The surface this binder covers is a largely hydrophobic face of β-strands, bordered by helices and loops, on a DUF3617 domain-containing protein from unclassified Betaproteobacteria. The binder, a 76-residue minibinder, meets it with two helices and the loop between them. All structures here are computed models, and the binding outcomes are predictions drawn from them, not measurements.

Target sequence: MTALLLTASAPVFAVAMQPGEWEFNSTTTSPLFATAQNSVFKYCVTKQDADNPEAWMARQSEKGECKLTPGERTADSMKWKMSCPRTNLHGSGAARLTGPATLEGEMKLAGNFQGHAVQMSTRMSGKRLGPCKS

Starting binder sequence: SIFLKIFFKYVFPKIIAKAIKNNEFKNPPAVTAILRYIAKKLEEEIKELEKEGKKDEKKQLEKLLKLIKEYLKKNS

Computed backbone of the complex, before any changes:
Amino acid sequence: MTALLLTASAPVFAVAMQPGEWEFNSTTTSPLFATAQNSVFKYCVTKQDADNPEAWMARQSEKGECKLTPGERTADSMKWKMSCPRTNLHGSGAARLTGPATLEGEMKLAGNFQGHAVQMSTRMSGKRLGPCKS
Amino acid sequence: SIFLKIFFKYVFPKIIAKAIKNNEFKNPPAVTAILRYIAKKLEEEIKELEKEGKKDEKKQLEKLLKLIKEYLKKNS
């Protein structure tokens, strides 16, 4: 009977991030943009975020927007696929800890939305700066 | 993953807002279709935020929705 409970502990889809203030740098490209879209911002990764890394995407899946399918994963990396039937879009991505306080990842999204070809690629990196400011 | 949350909840809205403000979009028919869908989803999320009493988050989404609606009016 214990084996059934252990099978419920299937590999986690999320990379374990330390709580704290993180700085993220992203670059997004798509044929829909004239130039690459860059963003640099800070975000407080809370203990709740770190303990429940899949909660937000699980809520989106329950709403029927997109379904995540796990791929290859290790202790410090993960891959996924994404299918969004309402918009006829699909995607894939990967994230990895490159150190105890650094993260890298990428994602692609593509499909045919209402007869329009859609393609988007994102790379994002993060580094922990310290405790959250507030 | 926090990667996905950060991207869709924080990065993507900034990209959309910036692209509207800087006239970065190409292919108006495709962009228009996409932005109409995003506006619909924003309206749904704004209603949920109002029920939850999250006024600051609601105001942030309302600013984006206004930008999208102005774009759609100019490009329809």

Each design adds edits to the best design so far, initially the starting binder, and is compared with it. Edits always name binder residues.

What happens with S1Y/A33V, at the binder's N-terminus and in its second helix? Predicted binding is greatly reduced. S1 makes backbone hydrogen bonds with the target's P53 and E54, whereas tyrosine only rests against them and reaches L68 and M78. Valine keeps alanine's contact with target F113 and adds Q114 and H116. The extra contacts apparently do not repay the lost bonds, and both edits are dropped.

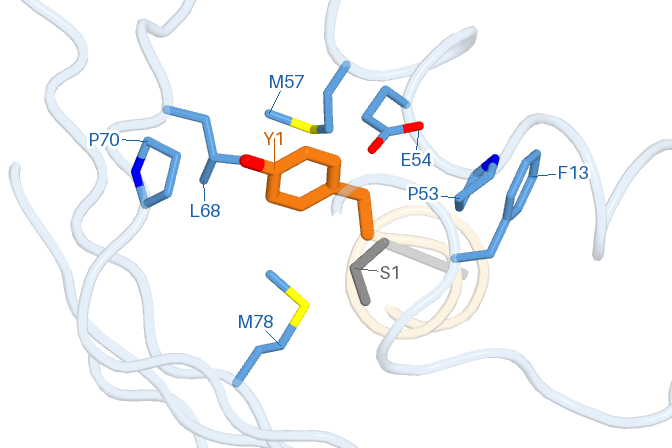
S1Y near target P53, E54, L68 and M78, with the old side chain gray, the new one orange and the target's residues blue. In every panel, a dashed line is a polar contact in that particular model; only those that persist from model to model count as bonds in the text.

How does F3S/V31W fare? It reduces predicted binding. F3, in the first helix, fills a hydrophobic site lined by the target's W80, A95 and M124. Small, polar serine leaves that site and hydrogen-bonds to target Y43 as the pose shifts. Tryptophan, in the second helix, broadens valine's contact with target L32 to include F33 and M120, but seemingly cannot compensate.

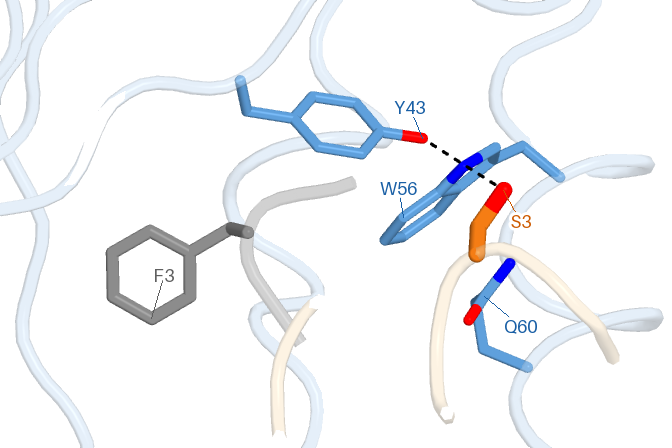
F3S near target Y43, W56 and Q60, with the old binder laid onto the new pose.

What about I2N/K5Y/F8Y, all in the first helix? Predicted binding is reduced. I2 sits against the target's M17, D49 and P53, while asparagine only grazes that area. Tyrosine at position 5 keeps target W56 but loses lysine's salt bridge to D49 and hydrogen bond to Y43. F8's contacts with target W56, M82 and M107 dwindle to a brush with M82. Any of these losses could matter.

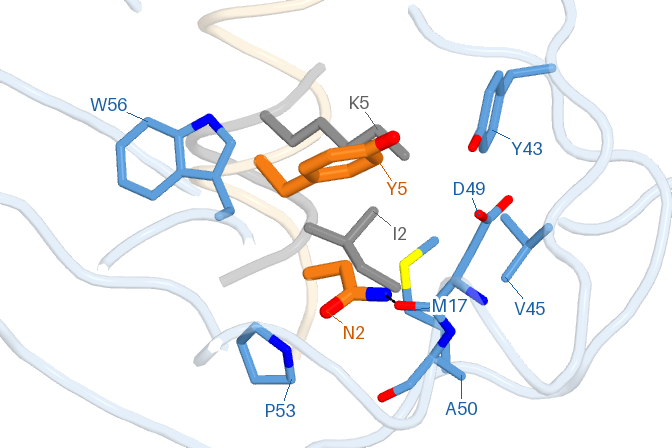
I2N and K5Y near target M17, Y43, D49, P53 and W56.

What does K5N/F7Y do? This design has reduced predicted binding. Short, neutral asparagine still touches target W56 but gives up the bonds to D49 and Y43. Tyrosine keeps F7's contacts with target M107 and T122 and hydrogen-bonds to T122, while losing M120. The missing salt bridge is a plausible cause, though it is not tested alone.

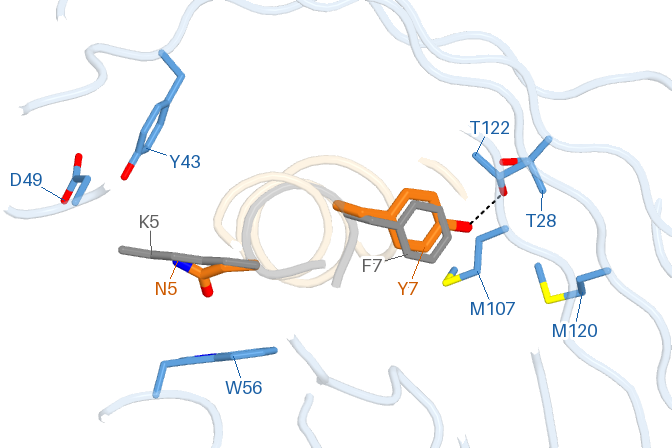
F7Y and K5N near target Y43, D49, W56, M107 and T122.

And with larger side chains, in I6F/F7W? Predicted binding is reduced. Phenylalanine meets the same target residues as I6: F24, F41, Y43 and M124. Tryptophan trades target M120 for a hydrogen bond to T122. Binder S1 loses its backbone bonds, so the added bulk may unseat the start of the helix.

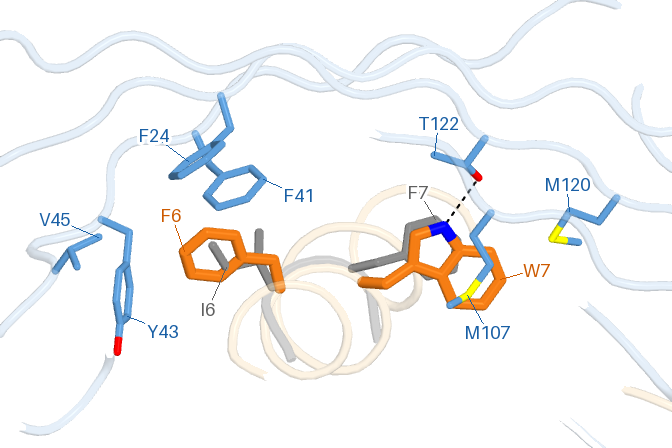
I6F and F7W near target F24, F41, Y43, M107 and T122.

How does the second helix respond to P29N/A30H/E48W? The edits reduce predicted binding. Position 29 still skims target H116, and position 30 still lies against it. Tryptophan exchanges E48's salt bridge with target K63 for contact with R59, and binder K18 and E24 each lose a hydrogen bond. These polar losses may explain the result.

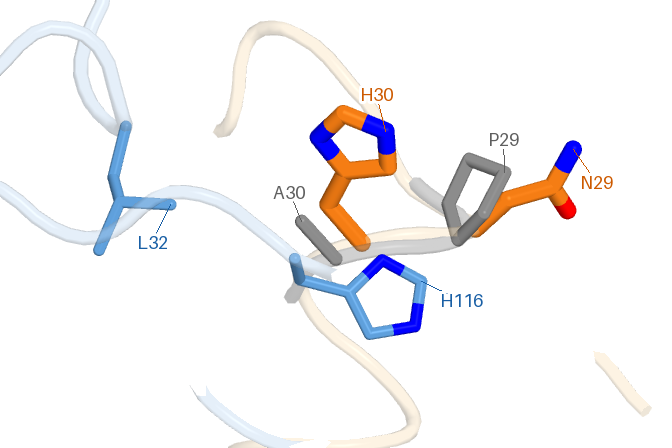
A30H and P29N near target L32 and H116.

What comes of I6Y/F7I/E48Q? Predicted binding is sharply reduced, and the pose shifts. Tyrosine hydrogen-bonds to the backbone of target F24 but loses Y43. Isoleucine retains only target T122 of F7's partners, and neutral glutamine gives up the K63 salt bridge. Reshaping two neighbouring hydrophobic side chains probably disturbs how the helix sits.

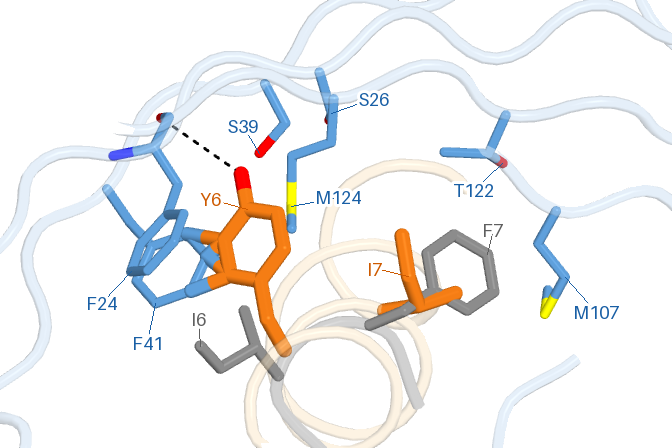
I6Y and F7I near target F24, F41, M107, T122 and M124.

Where does F3H/K5R lead? It leads to reduced predicted binding. Histidine, smaller and more polar than phenylalanine, keeps only target A95 in the hydrophobic site. Arginine preserves the D49 salt bridge and W56 contact on the target, though not the bond to Y43. Suspicion therefore falls mainly on position 3.

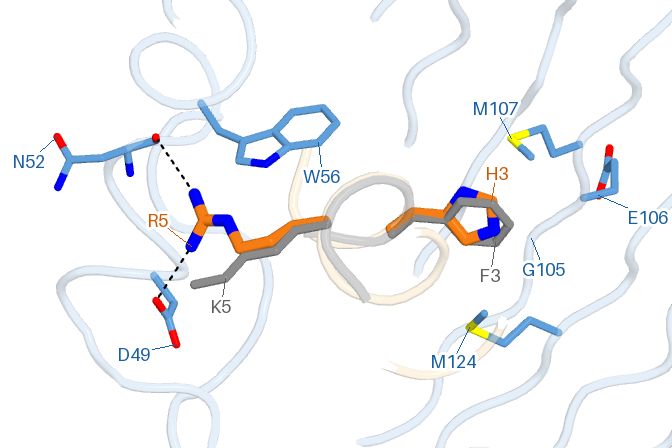
F3H and K5R near target D49, W56, G105 and M124.

What is the effect of F3N/F7W/V31Y? Predicted binding is reduced by a wide margin. Asparagine abandons F3's site for target W56, tryptophan finds no lasting partner, and tyrosine only brushes target L32, which V31 lay against. Again, a polar residue at position 3 accompanies a poorer fit.

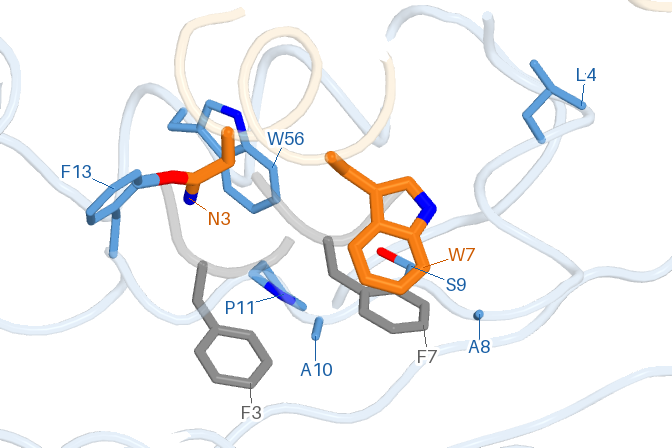
F3N and F7W near target L4, P11, F13 and W56, with the old binder laid onto the new pose.

What if a charge is reversed, in K5E/A33S? Predicted binding is reduced. Glutamate loses the salt bridge to target D49, whose negative charge would tend to repel it, and hardly reaches Y43 or W56. Serine swaps alanine's contact with target F113 for a hydrogen bond to H116. The charge reversal is the likelier cause.

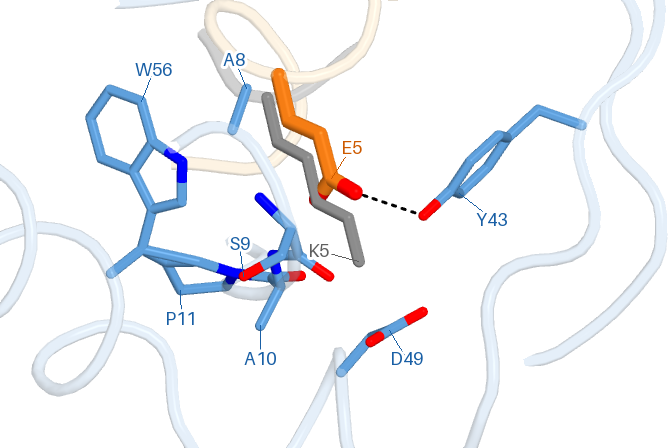
K5E near target Y43, D49 and W56.

How does K9A/F25L/P29A compare? Here predicted binding is greatly reduced. Alanine at position 9 loses lysine's contact with target W56. In the binder's loop, leucine keeps the contact with target F33, and position 29 still skims H116. Binder F3, F7 and E24 also shed contacts, but these modest changes do not clearly explain so large a drop.

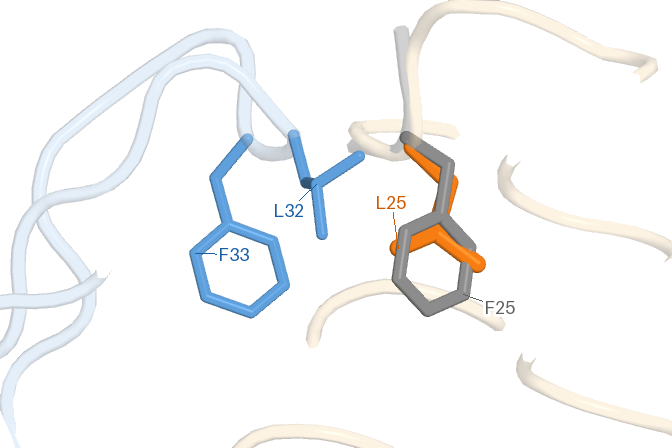
F25L near target L32 and F33.

What follows from I6E/V11I/E52K? Predicted binding is much reduced. Of I6's hydrophobic partners on the target, glutamate keeps only Y43. Isoleucine touches target F41 as V11 does, and lysine loses E52's faint contact with R59. Placing a charge among nonpolar side chains is costly, which points to I6E.

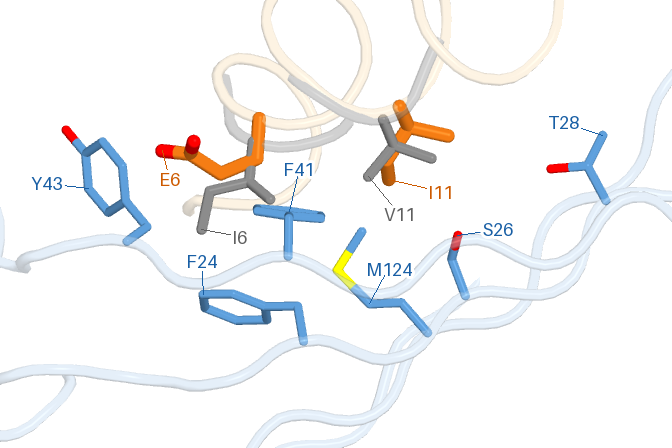
I6E and V11I near target F24, F41, Y43 and M124.

What about two aliphatic replacements in the second helix, Y37L/E48I? They reduce predicted binding. Leucine keeps target F113 but loses tyrosine's contact with T87 and hydrogen bond to E65. Isoleucine cannot form the salt bridge to target K63. This edge of the site seems to suit polar groups.

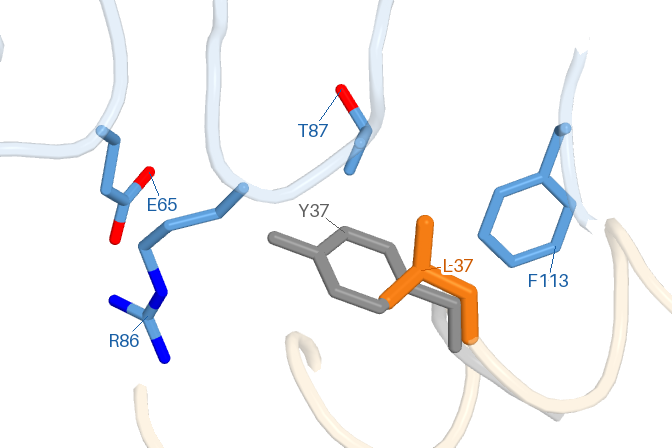
Y37L near target E65, R86, T87 and F113.

How does I2M/A19Y/E24D turn out? Predicted binding is greatly reduced. Flexible methionine holds none of I2's contacts, and binder S1 loses its backbone bonds. Tyrosine adds a hydrogen bond with target Q37 to alanine's F33 contact. The shorter aspartate still bonds to target A34 and T35 but loses Q37. Either the loosened N-terminus or the altered loop could be responsible.

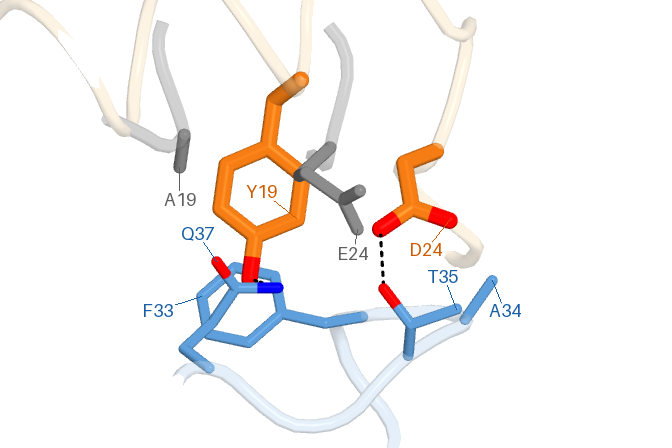
E24D and A19Y near target F33, A34, T35 and Q37.

What does L4F/K14D bring? Predicted binding is essentially unchanged, so the edits are not kept. Phenylalanine retains L4's contacts with the target's M57, L68 and W80 and adds M82 and M107. Aspartate trades lysine's contact with target F41 for a hydrogen bond to S39. Both positions appear tolerant, unless their effects cancel.

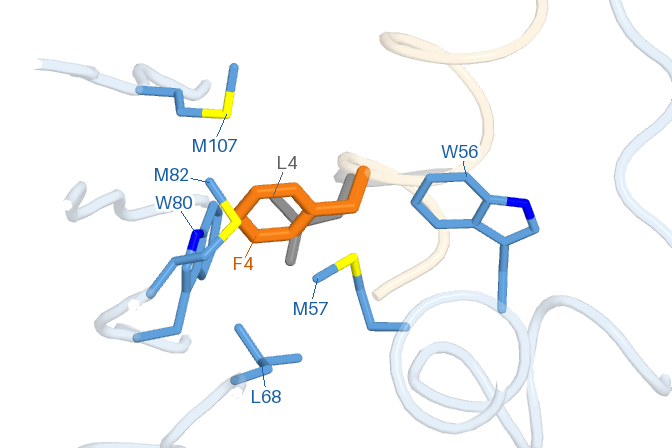
L4F near target M57, L68, W80, M82 and M107.

And I2F/F8Y/E52R? Predicted binding is reduced. Phenylalanine at position 2 keeps only target D49, and neither tyrosine nor arginine makes a steady contact. Both designs with F8Y lose packing there, perhaps because a hydroxyl suits that hydrophobic patch poorly, but both also alter position 2.

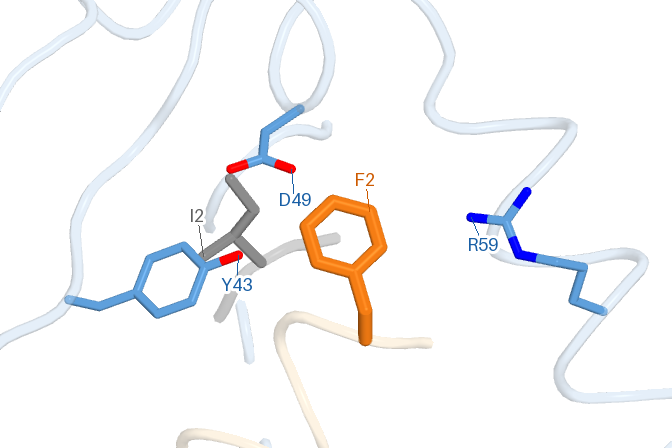
I2F near target Y43, D49 and R59, with the old binder laid onto the new pose.

What happens with I2L/L4V? Predicted binding is improved, and this becomes the best design so far. Leucine keeps the target's M17 and D49 and makes a backbone hydrogen bond with P53. The smaller valine still reaches target M57, L68 and W80, and binder I6 gains M17. The helix may settle more snugly, even though binder K5 loses its bond to target Y43 and binder E45 its salt bridge to K63. Neither edit can be credited alone.

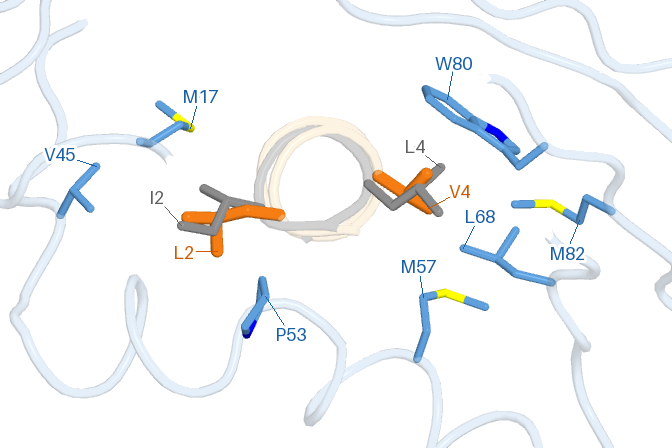
L4V and I2L near target M17, P53, M57, L68 and W80.

What does adding I15N/K18Q/P28T do? It improves predicted binding, and all three edits carry forward. I15, late in the first helix, lies against the target's T28, F33 and Q37; asparagine gives up F33 but hydrogen-bonds to T28. Glutamine keeps lysine's bond to the backbone of target N38 and adds one to Q37. The binder's loop position 28 has no steady contact before or after, and binder K5 regains target Y43. Neutral amides plausibly suit this polar stretch of strand, though the edits are not separated.

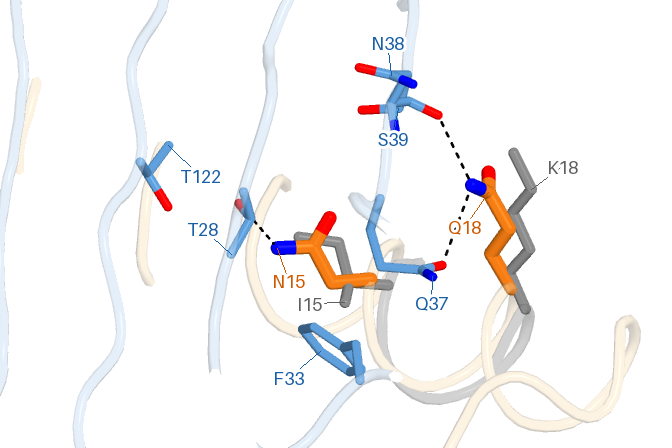
I15N and K18Q near target T28, F33, Q37 and N38.

How does F7W/K14A/F25L fare on this background? Predicted binding stays about the same, and the edits are set aside. Tryptophan trades target L109 for M120 and a hydrogen bond to T122, while binder F8 loses M107 and L109. Alanine gives up target F41, and leucine keeps F33. F7W and F25L are tolerated here, so their earlier designs may have suffered from the accompanying edits or the different background.

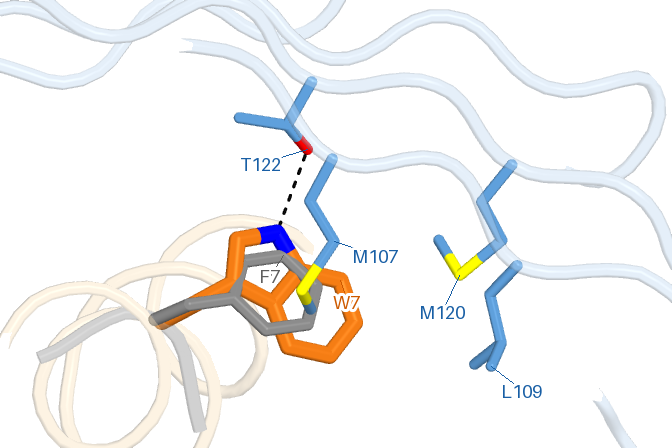
F7W near target M107, L109, M120 and T122.

The best design overall is the starting binder with I2L/L4V/I15N/K18Q/P28T. Its predicted binding is improved over the start, and its interface is modelled with confidence.

Final binder sequence: SLFVKIFFKYVFPKNIAQAIKNNEFKNTPAVTAILRYIAKKLEEEIKELEKEGKKDEKKQLEKLLKLIKEYLKKNS

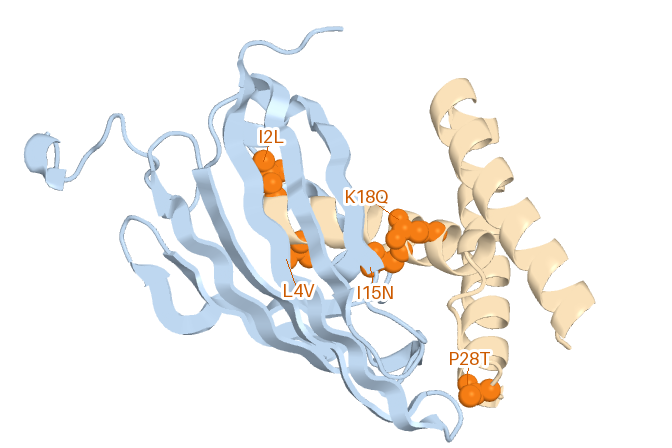
The whole final complex, with the target pale blue, the binder pale orange and the side chains that differ from the start as orange spheres.

For this target, the predictions favor a hydrophobic first helix, bearing in mind that every edit was tested in company. They favor phenylalanine at binder position 3 against target W80, A95 and M124, isoleucine at 6 against F24, F41 and Y43, and aromatic rings at 7 and 8 near M107. Leucine at 2 with valine at 4 suits the start of the helix, while binder positions 4 and 14 accept some variety.

Around that core they favor matched polar partners: binder S1's backbone with target E54, lysine at 5 with D49, amides at 15 and 18 with T28 and Q37, and glutamates at 24 and 48 with Q37 and K63. Binder K9 against target W56 and Y37 against F113 are also worth keeping. They argue against polar residues at 3 or 6, a negative charge at 5, tyrosine at 8, and added bulk at 1 or 2.